# An antibody Fv against a single-stranded DNA-binding protein

Our target is the single-stranded DNA-binding protein of an Elusimicrobiota bacterium: MVVQSYDENKVVLSGRLVQDPVLKYTLSKTPVLRFTLAVNTFYKDKKETLYIPVVAYSELALEVSSLIKKGTRIRVEGRLVNRKIKFSNEEEHKLVEVVANKIEVFAK

Our starting binder is an antibody Fv: VH: QVQLVESGGGVVQPGRSLRLSCAASGFTEKDLSSHWVRQAPGKGLEWVAVIYVKGDPQYYADSVKGRFTISRDNSKNTLYLQMNSLRAEDTAVYYCARYVISLKRKVTVRWIWGQGTMVTVSS VL: DIQMTQSPSTLSASVGDRVTITCRASQSVYINLAWYQQKPGKAPKLLIYKYDELQSGVPLRFSGSGSGTEFTLTISSLQPDDFATYYCQQSFSGYTFGQGTKVEIK

A model of the two together, with the target as the first chain:
């Protein structure tokens, strides 16, 4: 069976949580865990930091919510998605975030 | 070995109430979420309700909203389903299921299912 | 609600066959897909959760793949114990089961 090839959207990141993660529930009461990773890299002695929002859903959100906090180092595998947000002036903006498929917590 | 045991099923007339219980034993994992799932005779599985341990939010299938209530008694490690205003279409085997986590030596997660209790709603 | 459609509804197979069951969601459920096995008169048994993670104690011949809207359960070499009905279930928005796939002996 030949599987049709689509564009690729895969992200693997490691970094530390900027702040404690937030666990909330959708209207259908599906768990949603949101946090921001700080991903540090170095290029020719210059430190560059990526700040990227991450979201986890359902069972992954539940299990990880008790394992991570501000400063915890994790590895995330997932995909990039757009999320629309409204500012107070009612302008809509698109932000990029990672929807996590897998999360691995590193030992301290 | 049976870790979740449902009870409280039986035969009742339409419009009556039943309370199902699901007692847990034989494991030390903590709940992340607890569920009721039902299966009408000869039919597929239907999710009924969930209660999450963190914050105790509850959610119900449209078919049972307003009639059924899921709850927990942590001191008895028991899950409940209060079923009011029962209808013939509520006839099913009712299963409880729990998503649990162990934080001991190795962090692990798993689903645990009960064996089911039969509810028959008929005149 | 997210509808889950399984195919095929019924599948005839022989011991040793490779069996593939497909589950399609009406919208993306990301990784939030589980597979269950059920035999007559018994409770459902979880096989796979988070689309591809094998539940402890489930034989390695079972595997899951896919993501988003299309997911596959594969049994690499069917065994006599595997004749059963299989259900997929999404947990992204509410909880919805597919209609089931009965795997029968040929």
């Amino acid at each position: 069976m030949v599987v049709q090839s689509y564009d690729e959207n895969k992200v693997v990141l490691s970094g530390r949580l900027v702040q404690d993660p937030v666990l909330k529930y959708t209207l259908s009461k599906t768990p949603v865990l949101r946090f921001t990773l700080a991903v540090n890299t170095f290029y020719k002695d210059k430190k560059e930091t990526l700040y990227i929002p991450v979201v986890a859903y359902s069972e992954l959100a539940l299990e990880v919510s008790s394992l991570i906090k501000k400063g915890t180092r994790i590895r995330v595998e997932g995909r990039l998605v757009n999320r629309k947000i409204k500012f107070s002036n009612e302008e809509e903006h698109k932000l990029v975030e990672v929807v996590a498929n897998k999360i691995e917590v590193f030992a301290k | 070995q049976v870790q979740l045991v449902e009870s409280g099923g039986g035969v009742v007339q339409p419009g009556r109430s039943l309370r199902l219980s699901c007692a847990a034993s034989g494991f030390t994992e903590k709940d992340l979420s607890s569920h009721w799932v039902r299966q009408a005779p000869g039919k597929g599985l239907e999710w009924v309700a969930v209660i999450y341990v963190k914050g105790d939010p509850q959610y119900y299938a449209d078919s049972v909203k307003g009639r059924f209530t899921i709850s927990r008694d942590n001191s008895k490690n028991t899950l409940y389903l209060q079923m009011n205003s029962l209808r013939a279409e509520d006839t099913a085997v009712y299963y409880c299921a729990r998503y649990v986590i162990s934080l001991k030596r190795k962090v692990t997660v798993r689903w645990i299912w009960g064996q089911g209790t039969m509810v028959t709603v008929s005149s | 609600d997210i509808q889950m459609t399984q195919s095929p509804s019924t599948l005839s197979a022989s011991v040793g066959d490779r069996v593939t069951i497909t589950c399609r969601a009406s919208q993306s459920v990301y990784i939030n897909l589980a597979w269950y096995q059920q035999k007559p008169g018994k409770a459902p048994k979880l096989l796979i959760y988070k689309y591809d993670e094998l539940q402890s104690g489930v034989p390695l011949r079972f595997s899951g793949s896919g993501s988003g809207t299309e997911f596959t359960l594969t049994i690499s070499s069917l065994q006599p114990d595997d004749f059963a009905t299989y259900y997929c279930q999404q947990s992204f928005s509410g909880y919805t089961f597919g209609q089931g796939t009965k795997v029968e002996i040929k």

We'll call the binder's heavy chain HC and its light chain LC; residues without either label belong to the target. Numbering runs sequentially along each chain rather than following an antibody scheme. Every structure and binding effect here is computed, and none is measured.

Let's look at the site. In the middle is a helical stretch of the target, where two acids, Glu59 and Glu63, sit among Leu60, Leu62 and Leu67. The third HC binding loop lies against it. On one flank, the second HC loop meets the segment from Leu23 to Pro31. On the other, the first LC loop reaches strands carrying Tyr57, Val99 and Asn101. Each trial makes one or more swaps in the best design so far, which we'll call the parent.

## The helix and the third loops

Trial 1 puts arginine in place of HC Tyr99, histidine in place of HC Ile101 and arginine in place of LC Phe92. The summary for these swaps: a large predicted setback. In the parent, HC Tyr99 rests against Glu59 and hydrogen-bonds to Glu63, HC Ile101 touches Glu63, and LC Phe92 lies against Tyr57. Positive charge near two acids sounds attractive, but the variant can't be placed reliably on the target, so we have no new contacts to explain the result.

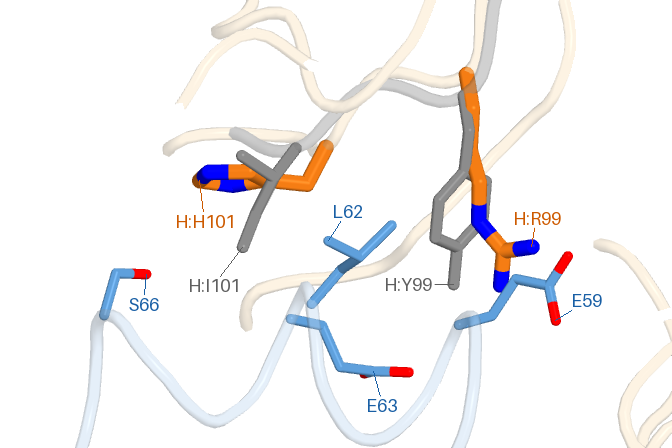
Arginine in place of HC Tyr99 and histidine in place of HC Ile101 are laid onto the parent's pose, with old side chains gray, new ones orange, and target Glu59, Leu62, Glu63 and Ser66 blue. These views use one predicted model apiece and draw its polar contacts as dashes; the description keeps to bonds found in a majority of the models.

Trial 2 puts aspartate in place of HC Gly55 and leucine in place of LC Phe92. Once these swaps are made, the binder is expected to grip the target more tightly than the parent does. The leucine keeps both the backbone hydrogen bond to Thr30 and the contact with Tyr57, so an aromatic ring seems unnecessary there. Next door, LC Ser93 gains a hydrogen bond to Ser28. HC position 55 makes no lasting contact before or after, though we can't separate the two contributions. Both swaps go forward.

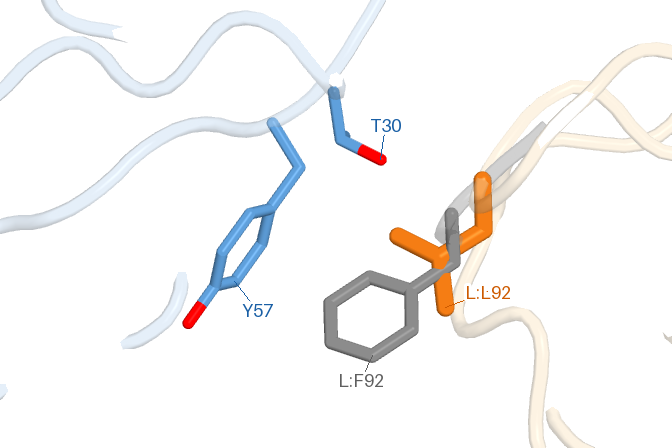
Leucine in place of LC Phe92, with target Thr30 and Tyr57.

## The flank around Tyr25 and Lys29

Trial 3 puts arginine in place of HC Tyr52. After this swap, the binder is predicted to bind more loosely. The tyrosine, in the second HC loop, nestles among Tyr25, Lys29, Pro31 and Leu62. Arginine keeps most of that and hydrogen-bonds to the Lys29 backbone, but nearby HC Lys54 loses its contact with Leu23 and its backbone bond to Tyr25. Perhaps a rigid ring seats this loop better than a flexible, charged chain.

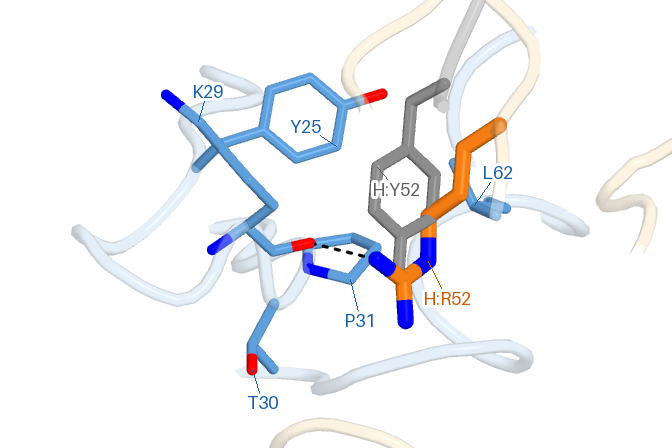
Arginine in place of HC Tyr52, with target Tyr25, Lys29, Thr30, Pro31 and Leu62.

Trial 4, in the same loop, puts isoleucine in place of HC Tyr59. In summary, the prediction is a setback. Tyrosine spans Ser28 and Lys29, while the shorter isoleucine reaches only Lys29. HC Tyr52 also comes away from Lys29, and hydrogen bonds are lost from LC Ser91 to Ser58 and from LC Ser93 to Ser28. The ring's reach may help hold this target loop where both chains can use it. We keep the tyrosine.

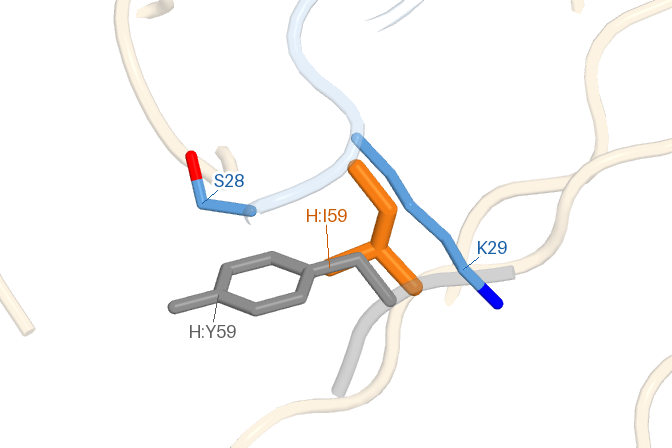
Isoleucine in place of HC Tyr59, with target Ser28 and Lys29.

## The helix and the first loops

Trial 5 puts arginine in place of HC Tyr99 and valine in place of LC Ile31. Once both are in, we expect a looser grip than the parent's. The arginine forms salt bridges with both Glu59 and Glu63. But the smaller valine only grazes Asn101, which isoleucine sat against, and the light chain gives up other contacts, including LC Tyr30 with Tyr57 and the salt bridge from LC Asp52 to Lys102. Those losses may outweigh the new charge pairs, and either swap could be responsible.

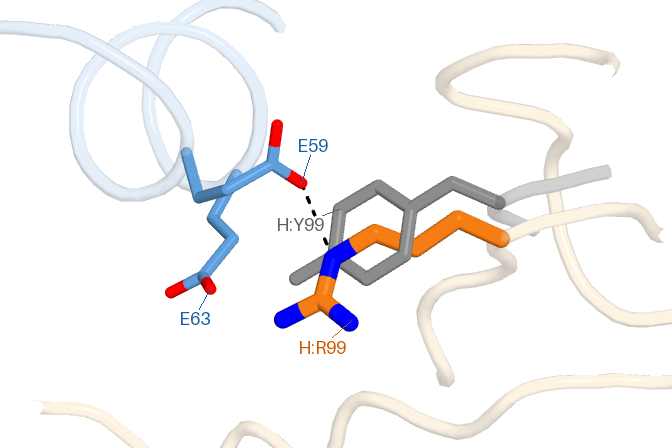
Arginine in place of HC Tyr99, with target Glu59 and Glu63.

Trial 6 puts valine in place of HC Leu32, isoleucine in place of LC Asn32 and glutamine in place of LC Asp52. After these swaps, predicted binding is far looser. In the parent, HC Leu32 leans on Leu62, LC Asn32 brushes Tyr57, Ser58 and Glu59, and LC Asp52 pairs with Lys102. So we shorten a hydrophobic side chain, set a greasy one beside polar groups and remove a charge. No trustworthy arrangement emerges to tell us which matters.

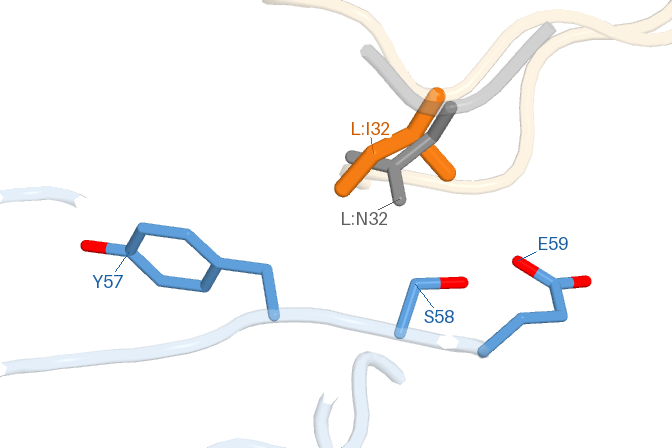
Isoleucine in place of LC Asn32, with target Tyr57, Ser58 and Glu59.

Trial 7 puts glycine in place of HC Leu32 and leucine in place of LC Ile31. The summary for this pair: a large computed setback. Glycine removes the side chain that met Leu62, and leucine moves the branch point of the one that met Asn101. Losing hydrophobic contact is a plausible cause, but the modelled complex is too uncertain to confirm it. Our parent is still the design from trial 2.

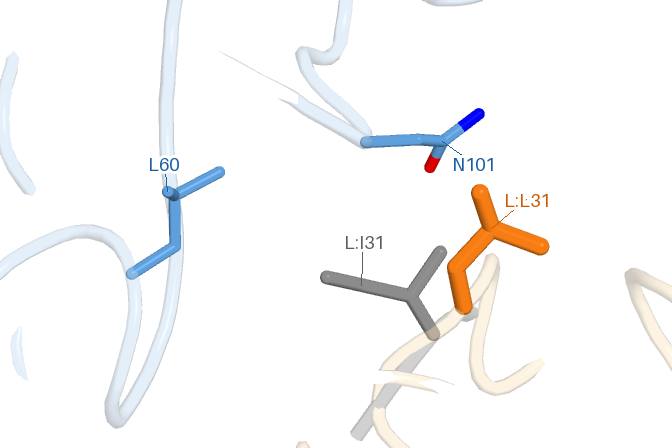
Leucine in place of LC Ile31, with target Leu60 and Asn101.

## The light chain, Glu59 and the strands

Trial 8 puts threonine in place of LC Ser91. Once this swap is made, the binder is predicted to hold on more tightly than the parent. Here in the third LC loop, threonine keeps the backbone hydrogen bond to Ser58 and the hydrogen bond to Glu59, and now also presses against Glu59. The side-chain bond to Ser58 goes, as does a contact between LC Tyr30 and Arg79. The extra methyl group apparently gives a snugger fit that is worth those losses. This is our new parent.

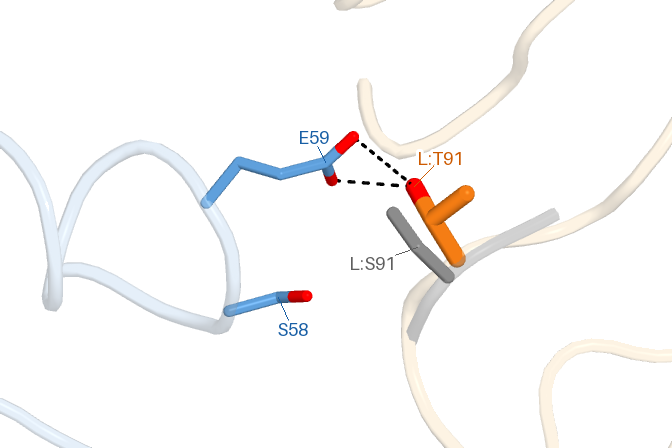
Threonine in place of LC Ser91, with target Ser58 and Glu59.

Trial 9 puts tyrosine in place of LC Ile31. After the swap, the binder is expected to bind more loosely. Isoleucine touches only Asn101, whereas tyrosine spreads over Arg79, Ala100 and Asn101, and LC Tyr51 gains a hydrogen bond to Asn101. The contacts don't explain this outcome: touching more of the target is no guarantee. The parent stands.

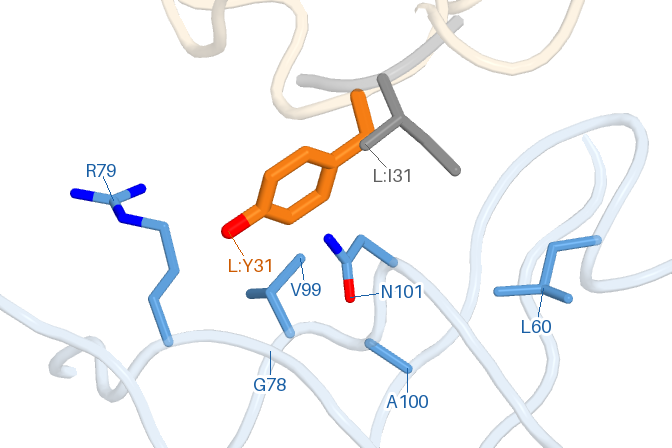
Tyrosine in place of LC Ile31, with target Leu60, Gly78, Arg79, Val99, Ala100 and Asn101.

Trial 10 puts valine in place of HC Pro57, tyrosine in place of LC Ile31 and lysine in place of LC Thr91. The summary for these three: a predicted improvement. The lysine keeps the backbone bond to Ser58, lies along Glu59 and makes a salt bridge with it. The tyrosine now covers Gly78 and Val99 as well as Arg79, Ala100 and Asn101, and hydrogen-bonds to the Arg79 backbone.

Across the site, valine touches Tyr25 and Lys29 as proline did, but HC Asp55 now hydrogen-bonds to Tyr25, while HC Lys54 lets go of Tyr25 and Leu23. HC Trp111 also gains a hydrogen bond to Glu59. Remember that this same tyrosine was unfavorable alone. Its companions may help it settle, or may simply outweigh its cost. All three go forward.

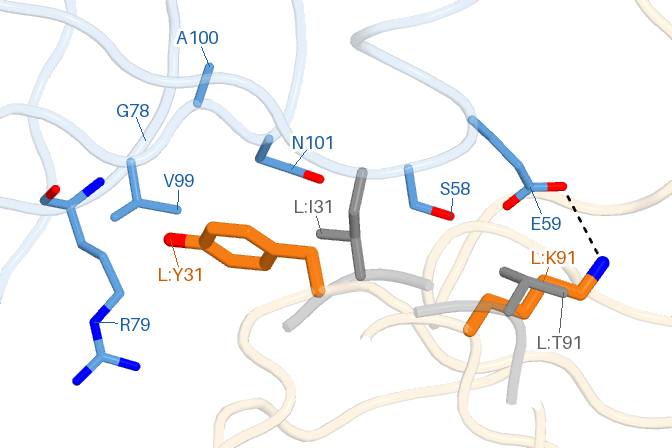
Tyrosine in place of LC Ile31 and lysine in place of LC Thr91, with target Ser58, Glu59, Gly78, Arg79, Val99, Ala100 and Asn101.

## Around Leu62 and Glu63

Trial 11 puts glutamate in place of HC Leu32, glutamine in place of HC Asp55 and leucine in place of HC Val109. Once these are made, the expected grip is far looser than the parent's. The glutamine preserves the contacts with Tyr25, and the new leucine still meets Glu63. But where HC Leu32 lay against Leu62 and Glu63, glutamate hardly reaches Leu62, and HC Tyr99 loses its hydrogen bond to Glu63. An acid beside an acidic helix is the natural suspect, though it isn't tested alone.

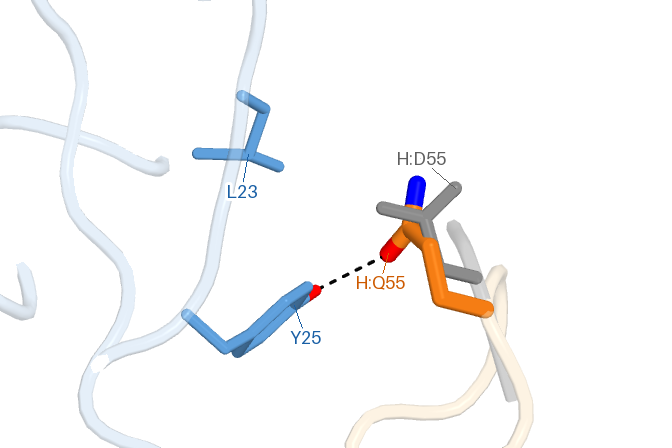
Glutamine in place of HC Asp55, with target Leu23 and Tyr25.

Trial 12 puts proline in place of HC Leu32 and leucine in place of LC Tyr95. After these swaps, the binder is predicted to bind much more loosely. Proline keeps Leu62 but misses Glu63, and the leucine lacks tyrosine's faint contacts with Pro31 and Ser58. HC Lys30 gains a hydrogen bond to Ser66, but HC Trp111 parts from Glu59 entirely. One or both of the original residues may help position their neighbors on the helix.

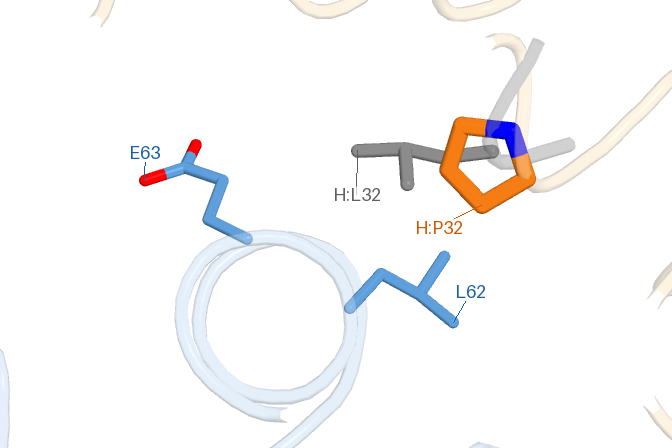
Proline in place of HC Leu32, with target Leu62 and Glu63.

Trial 13 puts valine in place of HC Leu32, phenylalanine in place of HC Tyr99 and serine in place of LC Tyr30. In sum, we have a large predicted setback. Glu63 loses out on both HC swaps: valine reaches only Leu62, and phenylalanine, though it sits against Glu59 and Leu62, has no hydroxyl to offer. The serine trades contact with Tyr57 and Val99 for a hydrogen bond to Arg79, and LC Tyr31 slips off Arg79 and Ala100. Any of these could contribute.

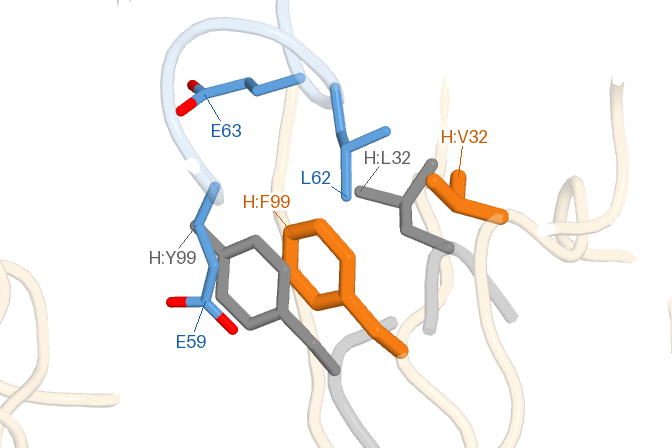
Phenylalanine in place of HC Tyr99 and valine in place of HC Leu32, with target Glu59, Leu62 and Glu63.

Trial 14 puts proline in place of HC Tyr99. Once it's there, the binder is expected to grip far more loosely than the parent. The hydrogen bond to Glu63 is gone, and only a glancing contact with Glu59 survives. This swap stands alone, so the position clearly matters to the prediction, although proline's constrained backbone may add to the cost of losing the side chain.

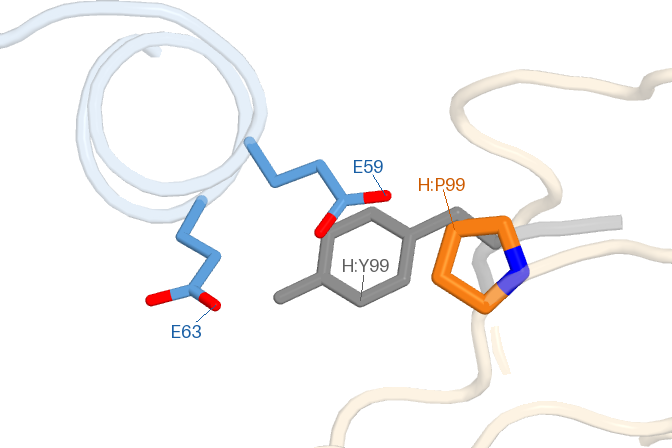
Proline in place of HC Tyr99, with target Glu59 and Glu63.

Trial 15 puts glutamine in place of HC Tyr99, valine in place of LC Asn32 and threonine in place of LC Ser93. After these swaps, computed binding is far looser. Glutamine keeps the hydrogen bond to Glu63 but not the contact with Glu59, while HC Leu32 leaves Leu62 and HC Ile101 leaves Glu63. The valine, like asparagine, only skims the target. New hydrogen bonds, from LC Thr93 to Thr30 and from LC Tyr49 to Glu63, don't make up the difference. With the other swaps as a caveat, this suggests HC position 99 needs the ring as well as the hydrogen bond.

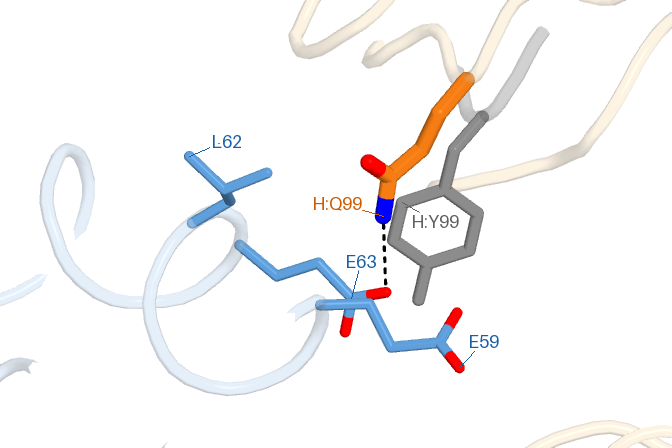
Glutamine in place of HC Tyr99, with target Glu59, Leu62 and Glu63.

## The whole interface

The best design overall is the one from trial 10: VH: QVQLVESGGGVVQPGRSLRLSCAASGFTEKDLSSHWVRQAPGKGLEWVAVIYVKDDVQYYADSVKGRFTISRDNSKNTLYLQMNSLRAEDTAVYYCARYVISLKRKVTVRWIWGQGTMVTVSS VL: DIQMTQSPSTLSASVGDRVTITCRASQSVYYNLAWYQQKPGKAPKLLIYKYDELQSGVPLRFSGSGSGTEFTLTISSLQPDDFATYYCQQKLSGYTFGQGTKVEIK

It differs from the start by HC Asp55, HC Val57, LC Tyr31, LC Lys91 and LC Leu92. It is predicted to bind far better than the starting design, with moderate confidence in the modelled interface.

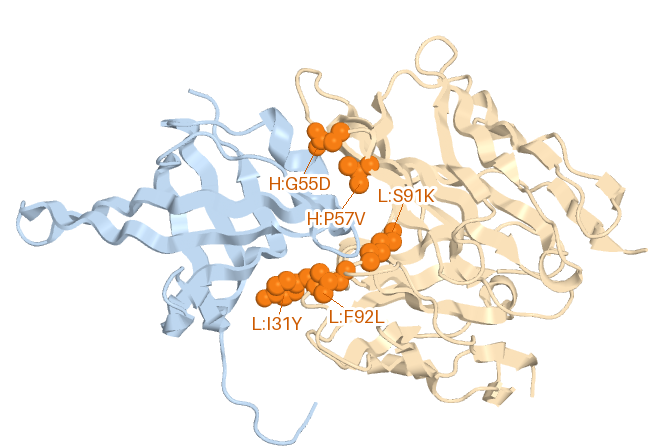
The final complex, with the target pale blue, the binder pale orange and the side chains that differ from the start as orange spheres.

So what does this target want? At the helix, the predictions favor side chains that lie closely against the acids as well as bonding to them. That means tyrosine at HC 99, spanning Glu59 and Glu63, and leucine at HC 32, against Leu62 and Glu63, although that leucine is only ever replaced alongside other swaps. At LC 91, facing Glu59, they prefer threonine to serine, and lysine belongs to the best combination.

On the Tyr25 flank, they favor keeping the tyrosines at HC 52 and HC 59. Against Tyr57, leucine appears sufficient at LC 92. Over the strands, the best design has tyrosines at LC 30 and LC 31, the latter favored only together with LC Lys91 and HC Val57.

The predictions argue against a shorter or acidic residue at HC 32, and against replacing HC Tyr99, even with an arginine that pairs with both acids. Above all, they suggest judging each new contact by what the rest of the interface gives up to make it.